Client: The target is a helix-turn-helix domain-containing protein from Rhizobiaceae: MSAIAHIRKNIFVANQDEFASIAGVTQPTVSRWERGAGETMTLEQMARIRAEAEARGIVWNDRWFFEPPVTEAAQ

The starting antibody Fv, numbered sequentially along each chain, is: VH: QVKLQQSGAEFVKAGASVKLSCKTSGYTFTKYYMHWVKQSPGQGLEWIGEINPLIGTTNYNQKFKGKATLTVDKSSSTAYMHLNSLTSEDSAVYYCTSLNFDSSSWGQGTTVTVSS VL: DIELTQSPLSLPVSLGDQASISCTSSQSLRFSKGINLLHWYLQKPGQSPKLLIYTASNRASGVPDRFSGSGSGTDFTLKISRVEAADLGIYFCSQDFKAPVTFGGGTKLEIK

This is the structural model for those sequences.
């Protein structure tokens, strides 16, 4: 699972349209990120995602942007 | 103002254990993972691991598995690191840090001195 | 693990000089165009590390513009245009692109 797909599916539990709104982009952009085009993500988009995590009470780990976790958050 | 206040210096014998603390204020304790970093004499910095302060899940640098145990107490906004079976190689300054790439906050460090 | 090599280990300067510090990574730290996961810290005597530069070239909040970072991929540079007494200490590069997080061995900026 790509790093950004993990953030969307497992951290936010959101579909691509919802996540696009969180990041301030379009759903096709989220789809491209998840297929390996995460290289187009900007620092502003990353900041928006992290800020929304805080607003939802999600404990944030910055490394999630760059490296998918080896295992789920339990254990 | 974000503040990470660490416990005082530890002077312990080889073979003993120590529990270091890191109390946060100025931001919500469960906002970020808490990280721990070891600074060896002569400036070496090593990442020990990280903990989710809400649910207590951890991820360790393989080098420190079995040496360090990270825990949290949400009610006091405090993170802990337990170091077991201390040797002179564990003598170092230990930091807690949020380790955010754009705004990282660090505690003042706790010196652990292990005597033989 | 990603290894970071700093040069020089010691950098004696006079106040007002320019200073330049190098950090070389064993692997590319490029996440995307313009985003390299290489950061710079200053540790003043008796203090904890303080973030100066993130993502190779962005100054952290409150860091004066005489500090600048550059580089991409594996080779990075920190420059100080006019060294002040408050800038003395040990500079570390770090990467958080891949776990474990790693640090350079440090560069001591000191008065000659």
């Amino acid at each position: 699972m790509s790093a950004i797909a993990h953030i969307r599916k497992n951290i936010f539990v959101a579909n691509q349209d919802e996540f696009a709104s969180i990041a301030g982009v379009t759903q096709p952009t989220v789809s491209r990120w998840e297929r390996g085009a995460g290289e187009t993500m900007t620092l502003e988009q990353m900041a928006r995602i992290r800020a929304e995590a805080e607003a939802r009470g999600i404990v944030w780990n910055d490394r999630w942007f760059f490296e998918p976790p080896v295992t789920e958050a339990a254990q | 103002q974000v503040k990470l206040q660490q416990s005082g210096a530890e002077f312990v014998k080889a073979g003993a254990s120590v529990k270091l603390s890191c109390k946060t204020s100025g931001y919500t304790f469960t906002k970020y993972y808490m990280h721990w970093v070891k600074q060896s004499p002569g400036q070496g910095l090593e990442w020990i691991g990280e903990i989710n302060p809400l649910i207590g899940t951890t991820n360790y640098n393989q080098k420190f598995k079995g040496k360090a145990t990270l825990t949290v107490d949400k009610s006091s906004s405090t993170a802990y690191m337990h170091l077991n079976s201390l040797t002179s190689e564990d003598s170092a300054v230990y930091y807690c840090t949020s380790l955010n790439f754009d705004s990282s906050s660090w505690g003042q460090g706790t010196t652990v001195t292990v005597s033989s | 693990d990603i290894e970071l090599t700093q040069s020089p280990l010691s950098l004696p300067v006079s106040l007002g000089d320019q200073a330049s510090i190098s950090c070389t990574s064993s692997q590319s730290l490029r996440f995307s165009k313009g985003i390299n996961l290489l950061h710079w810290y200053l540790q003043k005597p008796g203090q904890s590390p303080k973030l100066l530069i993130y993502t190779a070239s962005n100054r952290a909040s409150g860091v004066p513009d005489r500090f600048s970072g550059s580089g991409s991929g594996t080779d990075f540079t920190l420059k100080i245009s006019r060294v002040e007494a408050a800038d003395l200490g040990i500079y570390f590069c770090s990467q958080d692109f891949k776990a474990p997080v790693t640090f350079g061995g440090g560069t001591k900026l000191e008065i000659k």

Where do they meet?

Consultant: Heavy-chain CDR-H1 and CDR-H2 cover the target's V59–N61 loop, CDR-H3 reaches its L43, R50 and D62, and the light chain lies against its E39–M46 stretch, F66 and E67. All complexes here are models, so every binding outcome is a prediction, not a measurement.

Client: What about heavy-chain Y33F with light-chain D96Y?

Consultant: The calculation favors this candidate, making it the reference. Without the hydroxyl, heavy-chain F33 still rests against target V59, W60, N61 and W64 and keeps the backbone hydrogen bond to W60. Light-chain Y96 removes a charge near target F66 but only grazes it. Either swap could be responsible.

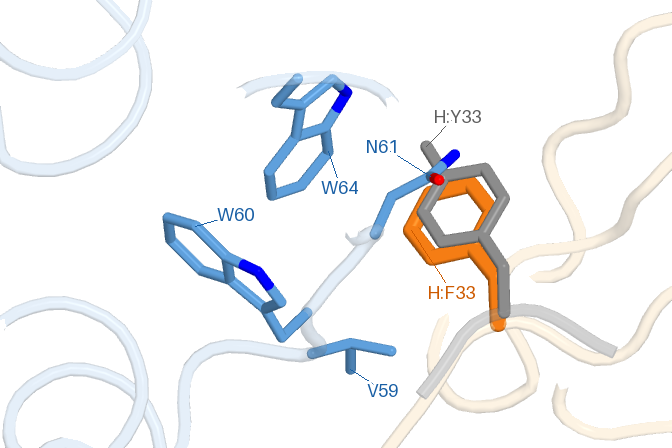
Heavy-chain Y33F beside target V59, W60, N61 and W64, with the old side chain gray, the new orange and the target blue. The close-ups each come from a single predicted structure, whose polar contacts are dashed; the text follows the consensus of the predictions, so the two can differ.

Client: Light-chain Y96N and F97V?

Consultant: The calculation strongly disfavors them. Light-chain N96 meets target R63 instead of F66, V97 makes only glancing contact, and A99 loses its backbone hydrogen bond to target E67. Removing both rings may unsettle CDR-L3.

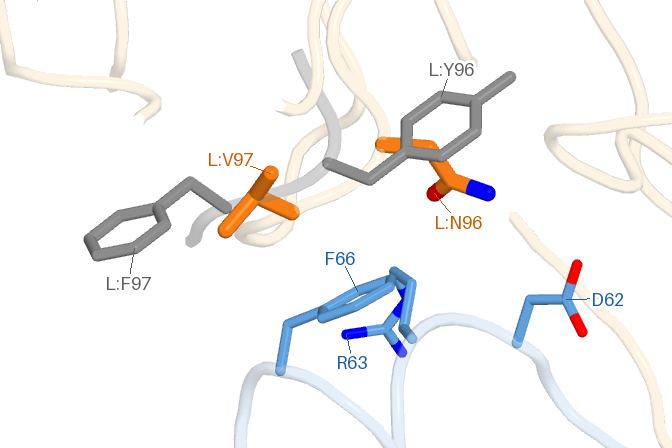
Light-chain Y96N and F97V with target D62, R63 and F66.

Client: Heavy-chain Y32F and P53L?

Consultant: This pair is heavily disfavored. Heavy-chain Y32 lies against target R50 and W60, and P53 against V59, but the candidate has no reliable placement, so contacts cannot explain the result.

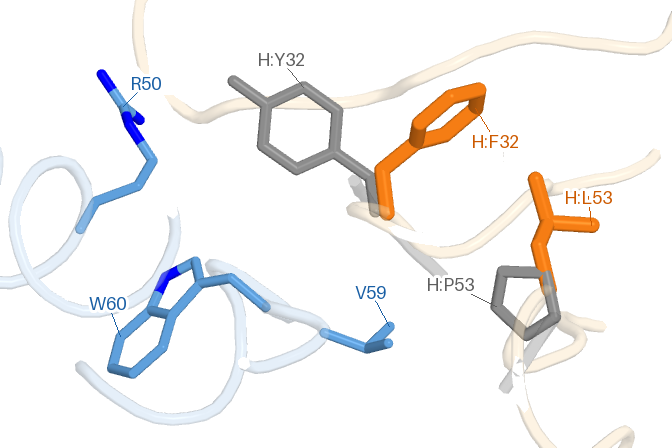
Heavy-chain Y32F and P53L with target R50, V59 and W60.

Client: Heavy-chain K31R and Y32R?

Consultant: These are favored and join the reference. Heavy-chain R31 keeps the backbone bond to target W60, while the salt bridge to target E54 passes from position 31 to R32, which gives up tyrosine's packing. Extra positive charge plausibly suits that acidic spot.

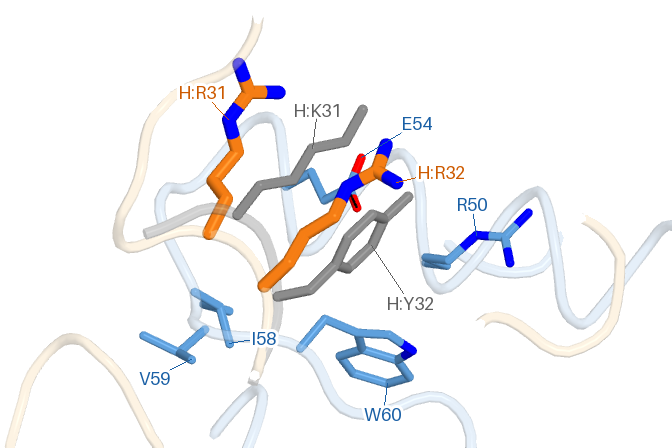
Heavy-chain K31R and Y32R with target R50, E54, I58, V59 and W60.

Client: Light-chain Y54V and A99S?

Consultant: They are disfavored by a wide margin. Light-chain framework position 54 only skims target L43 either way, while S99 lacks alanine's backbone hydrogen bond to target E67. That loss may matter.

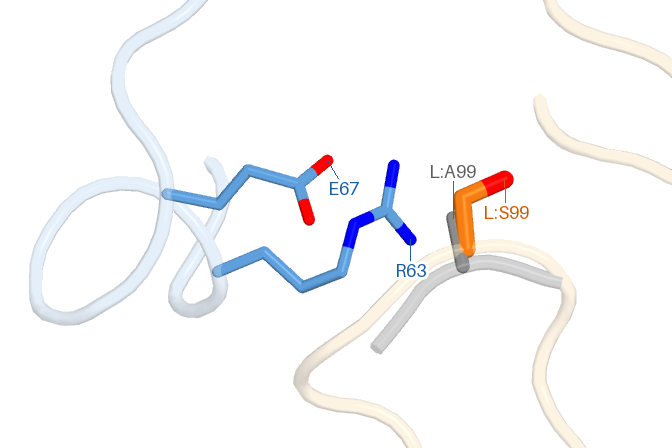
Light-chain A99S with target R63 and E67.

Client: Heavy-chain T30V and R32S?

Consultant: The calculation disfavors the combination. Heavy-chain position 30 stays marginal to target V59, and the short, neutral S32 cannot replace arginine's salt bridge to target E54, the likelier cost.

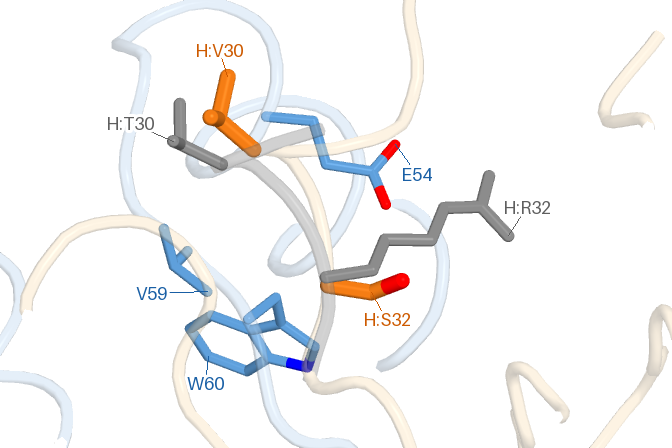
Heavy-chain R32S and T30V with target E54, V59 and W60.

Client: Heavy-chain D102G with light-chain F97D?

Consultant: That is sharply disfavored. Glycine removes the salt bridge to target R50, which heavy-chain F101 also stops touching. Light-chain D97 contacts target F66, but a carboxylate is a poor partner for that nonpolar ring. Both could hurt.

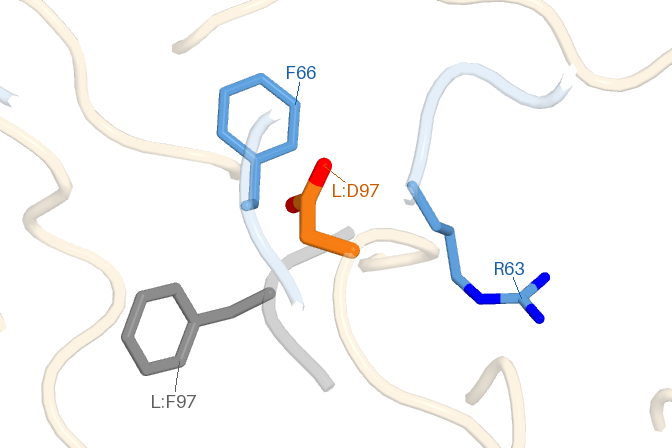
Light-chain F97D with target R63 and F66.

Client: Heavy-chain F33Y with light-chain I35F?

Consultant: It is disfavored. The restored tyrosine keeps the same partners. Light-chain F35 extends from target L43 to M46 and F66, while light-chain T55 loses L43. Added bulk may crowd this patch, though the returning hydroxyl could also contribute.

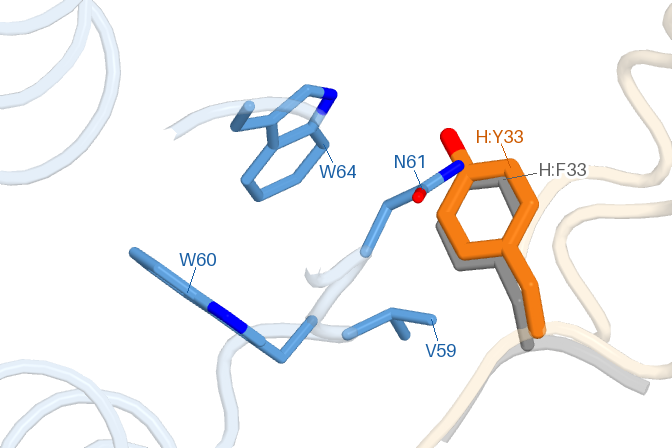
Heavy-chain F33Y with target V59, W60, N61 and W64.

Client: Heavy-chain F33I and D102L?

Consultant: Both together are strongly disfavored, with no dependable bound arrangement. The swaps remove the ring beside target W60 and W64 and the charge paired with target R50, either a plausible cause.

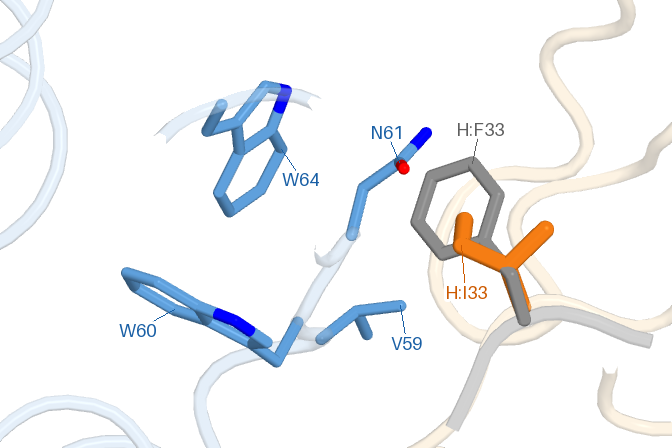
Heavy-chain F33I with target V59, W60, N61 and W64.

Client: Heavy-chain F33L with light-chain Y54K?

Consultant: The calculation heavily disfavors this. Leucine keeps target V59 and N61 but loses W60 and W64, and heavy-chain E50 loses its hydrogen bond to N61. Light-chain K54 finds no lasting partner. I infer that hydrophobicity alone cannot replace the flat ring.

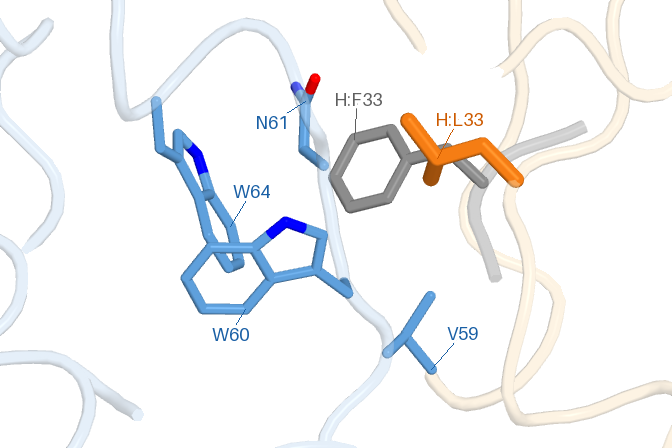
Heavy-chain F33L with target V59, W60, N61 and W64.

Client: Heavy-chain P53V with light-chain F97Y?

Consultant: They are disfavored. Valine touches target V59 as proline does, and tyrosine sits closer against target F66. The contacts offer no clear explanation, though proline may help shape CDR-H2.

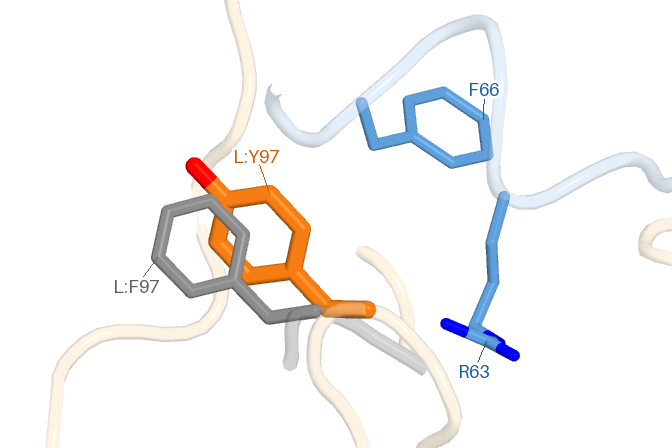
Light-chain F97Y with target R63 and F66.

Client: Heavy-chain R32Y and F101G?

Consultant: This candidate is greatly disfavored and cannot be placed with confidence. In the reference, heavy-chain F101 nestles among target L43, M46, A47, R50, D62, F65 and F66. Emptying that pocket probably costs more than returning to tyrosine, which earlier designs accommodate.

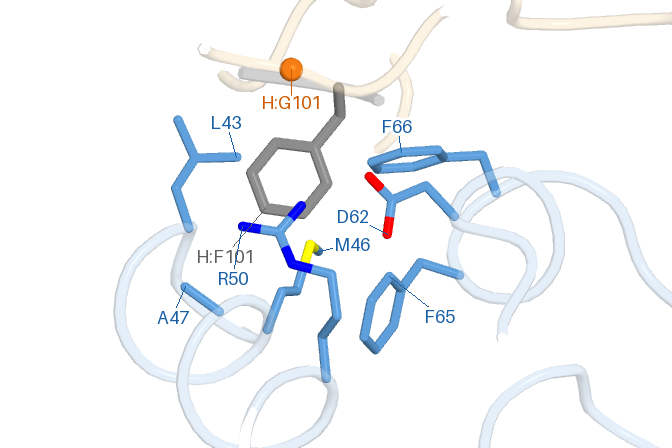
Heavy-chain F101G, overlaid on the earlier design's pose, with target L43, M46, A47, R50, D62, F65 and F66.

Client: Heavy-chain F33L and F101G?

Consultant: Again the calculation strongly disfavors the pair, and the placement is uncertain. Both central rings are gone. Since the other F33L candidate keeps a defined pose, suspicion falls on the glycine.

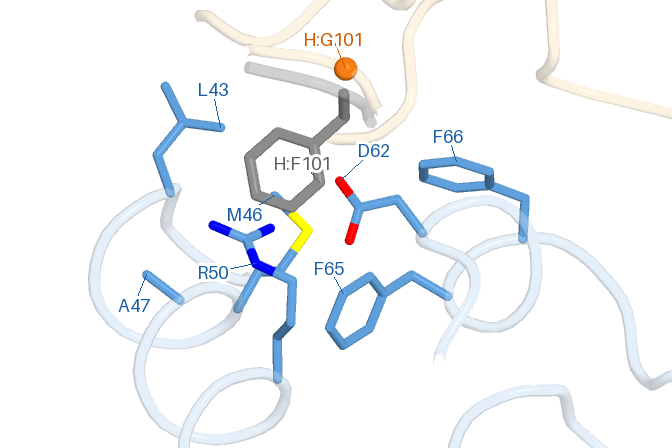
Heavy-chain F101G with target L43, M46, A47, R50, D62, F65 and F66.

Client: Heavy-chain F33A with light-chain F97I?

Consultant: These are markedly disfavored, falling far behind the reference. Alanine retains target N61 and the backbone bond to W60 but loses packing against V59, W60 and W64. Light-chain position 97 remains peripheral, so the vacated space at heavy-chain 33 seems the main problem.

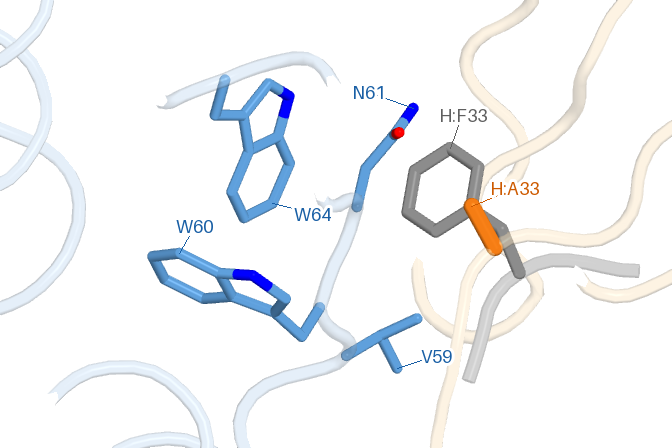
Heavy-chain F33A with target V59, W60, N61 and W64.

Client: Heavy-chain N100G with light-chain L37I?

Consultant: The calculation favors them, and both enter the reference. Local contacts change little: glycine brushes target D62 as asparagine does, and isoleucine keeps target F66. Elsewhere, salt bridges form from heavy-chain R31 to target E54 and from light-chain R30 to target E39. The loops may settle better, though neither swap can be credited alone.

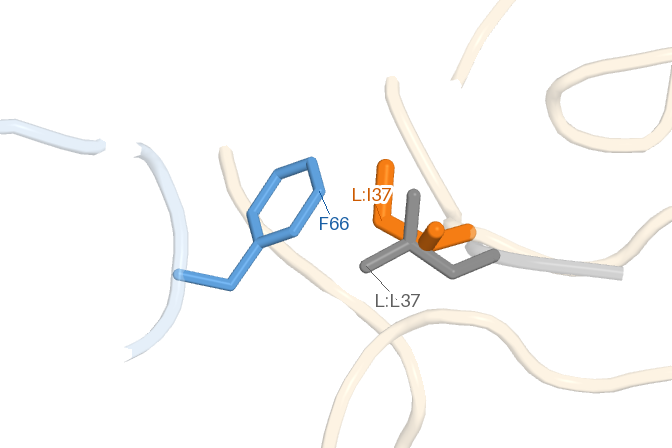
Light-chain L37I with target F66.

Client: Heavy-chain T58S with light-chain K98R?

Consultant: The calculation is essentially indifferent, so the reference stays. Serine drops a faint contact with target E72. Arginine keeps target E67 and adds a hydrogen bond to the backbone of target F66, but heavy-chain R31 loses its salt bridge. These effects may cancel.

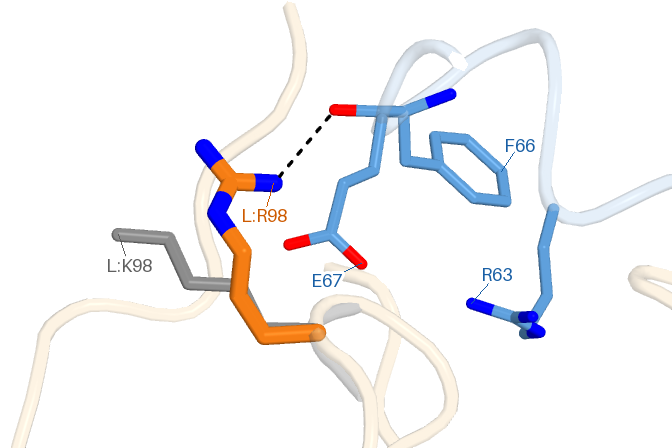
Light-chain K98R with target R63, F66 and E67.

Client: Heavy-chain E50I with light-chain S32T?

Consultant: They are strongly disfavored, leaving no trustworthy pose. Isoleucine cannot reproduce glutamate's hydrogen bond to target N61 or salt bridge to R63. Threonine keeps a hydroxyl but adds a methyl where serine meets target E39 and the M41 backbone. The lost charge seems the likelier cause.

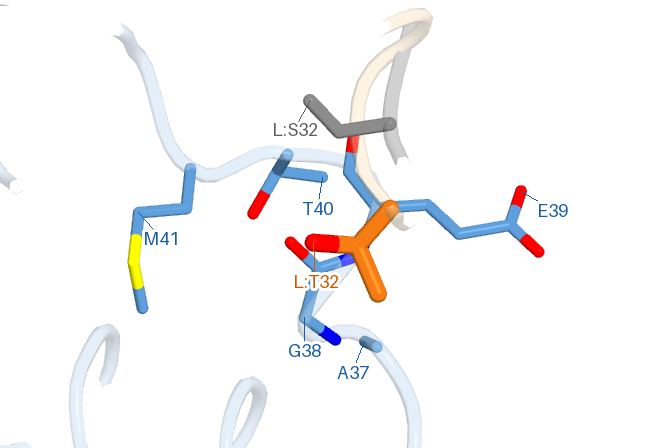
Light-chain S32T, overlaid on the earlier design's pose, with target A37, G38, E39, T40 and M41.

Client: Which design is best overall?

Consultant: The one carrying heavy-chain K31R, Y32R, Y33F and N100G with light-chain L37I and D96Y. The calculation favors it greatly over the start, and its modeled interface is confident.

Its sequence is: VH: QVKLQQSGAEFVKAGASVKLSCKTSGYTFTRRFMHWVKQSPGQGLEWIGEINPLIGTTNYNQKFKGKATLTVDKSSSTAYMHLNSLTSEDSAVYYCTSLGFDSSSWGQGTTVTVSS VL: DIELTQSPLSLPVSLGDQASISCTSSQSLRFSKGINILHWYLQKPGQSPKLLIYTASNRASGVPDRFSGSGSGTDFTLKISRVEAADLGIYFCSQYFKAPVTFGGGTKLEIK

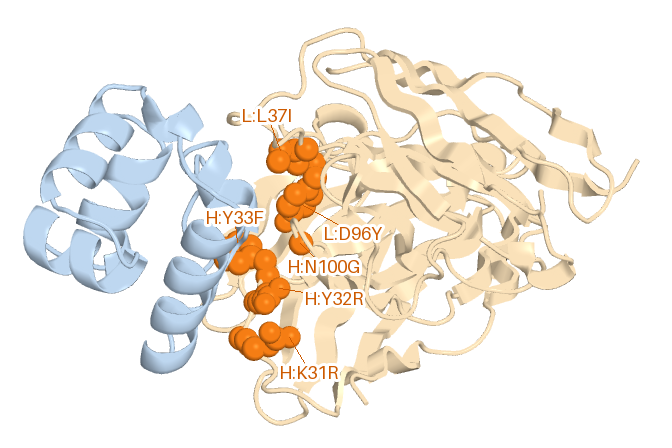
The final complex, with the target pale blue, the binder pale orange and side chains differing from the start as orange spheres.

Client: So what does this target want from a binder?

Consultant: The predictions favor two aromatic anchors: heavy-chain F33 against the target's V59–W64 stretch, and heavy-chain F101 in the pocket lined by target L43, M46, F65 and F66. Around them they favor complementary charges, with heavy-chain R31 and R32 facing target E54, heavy-chain D102 facing R50, heavy-chain E50 facing R63 and light-chain R30 facing E39.

Target F66 suits a nonpolar or aromatic surround of light-chain F31, I37, Y96 and F97. Backbone hydrogen bonds from heavy-chain R31 and F33 to target W60, and from light-chain A99 to target E67, look worth preserving.

The predictions argue against replacing either anchor with a smaller or aliphatic residue, neutralizing the paired charges, or stripping the rings from CDR-L3, and more tentatively against replacing heavy-chain P53 or enlarging light-chain I35. Because the swaps come in pairs, each preference for a single position remains an inference.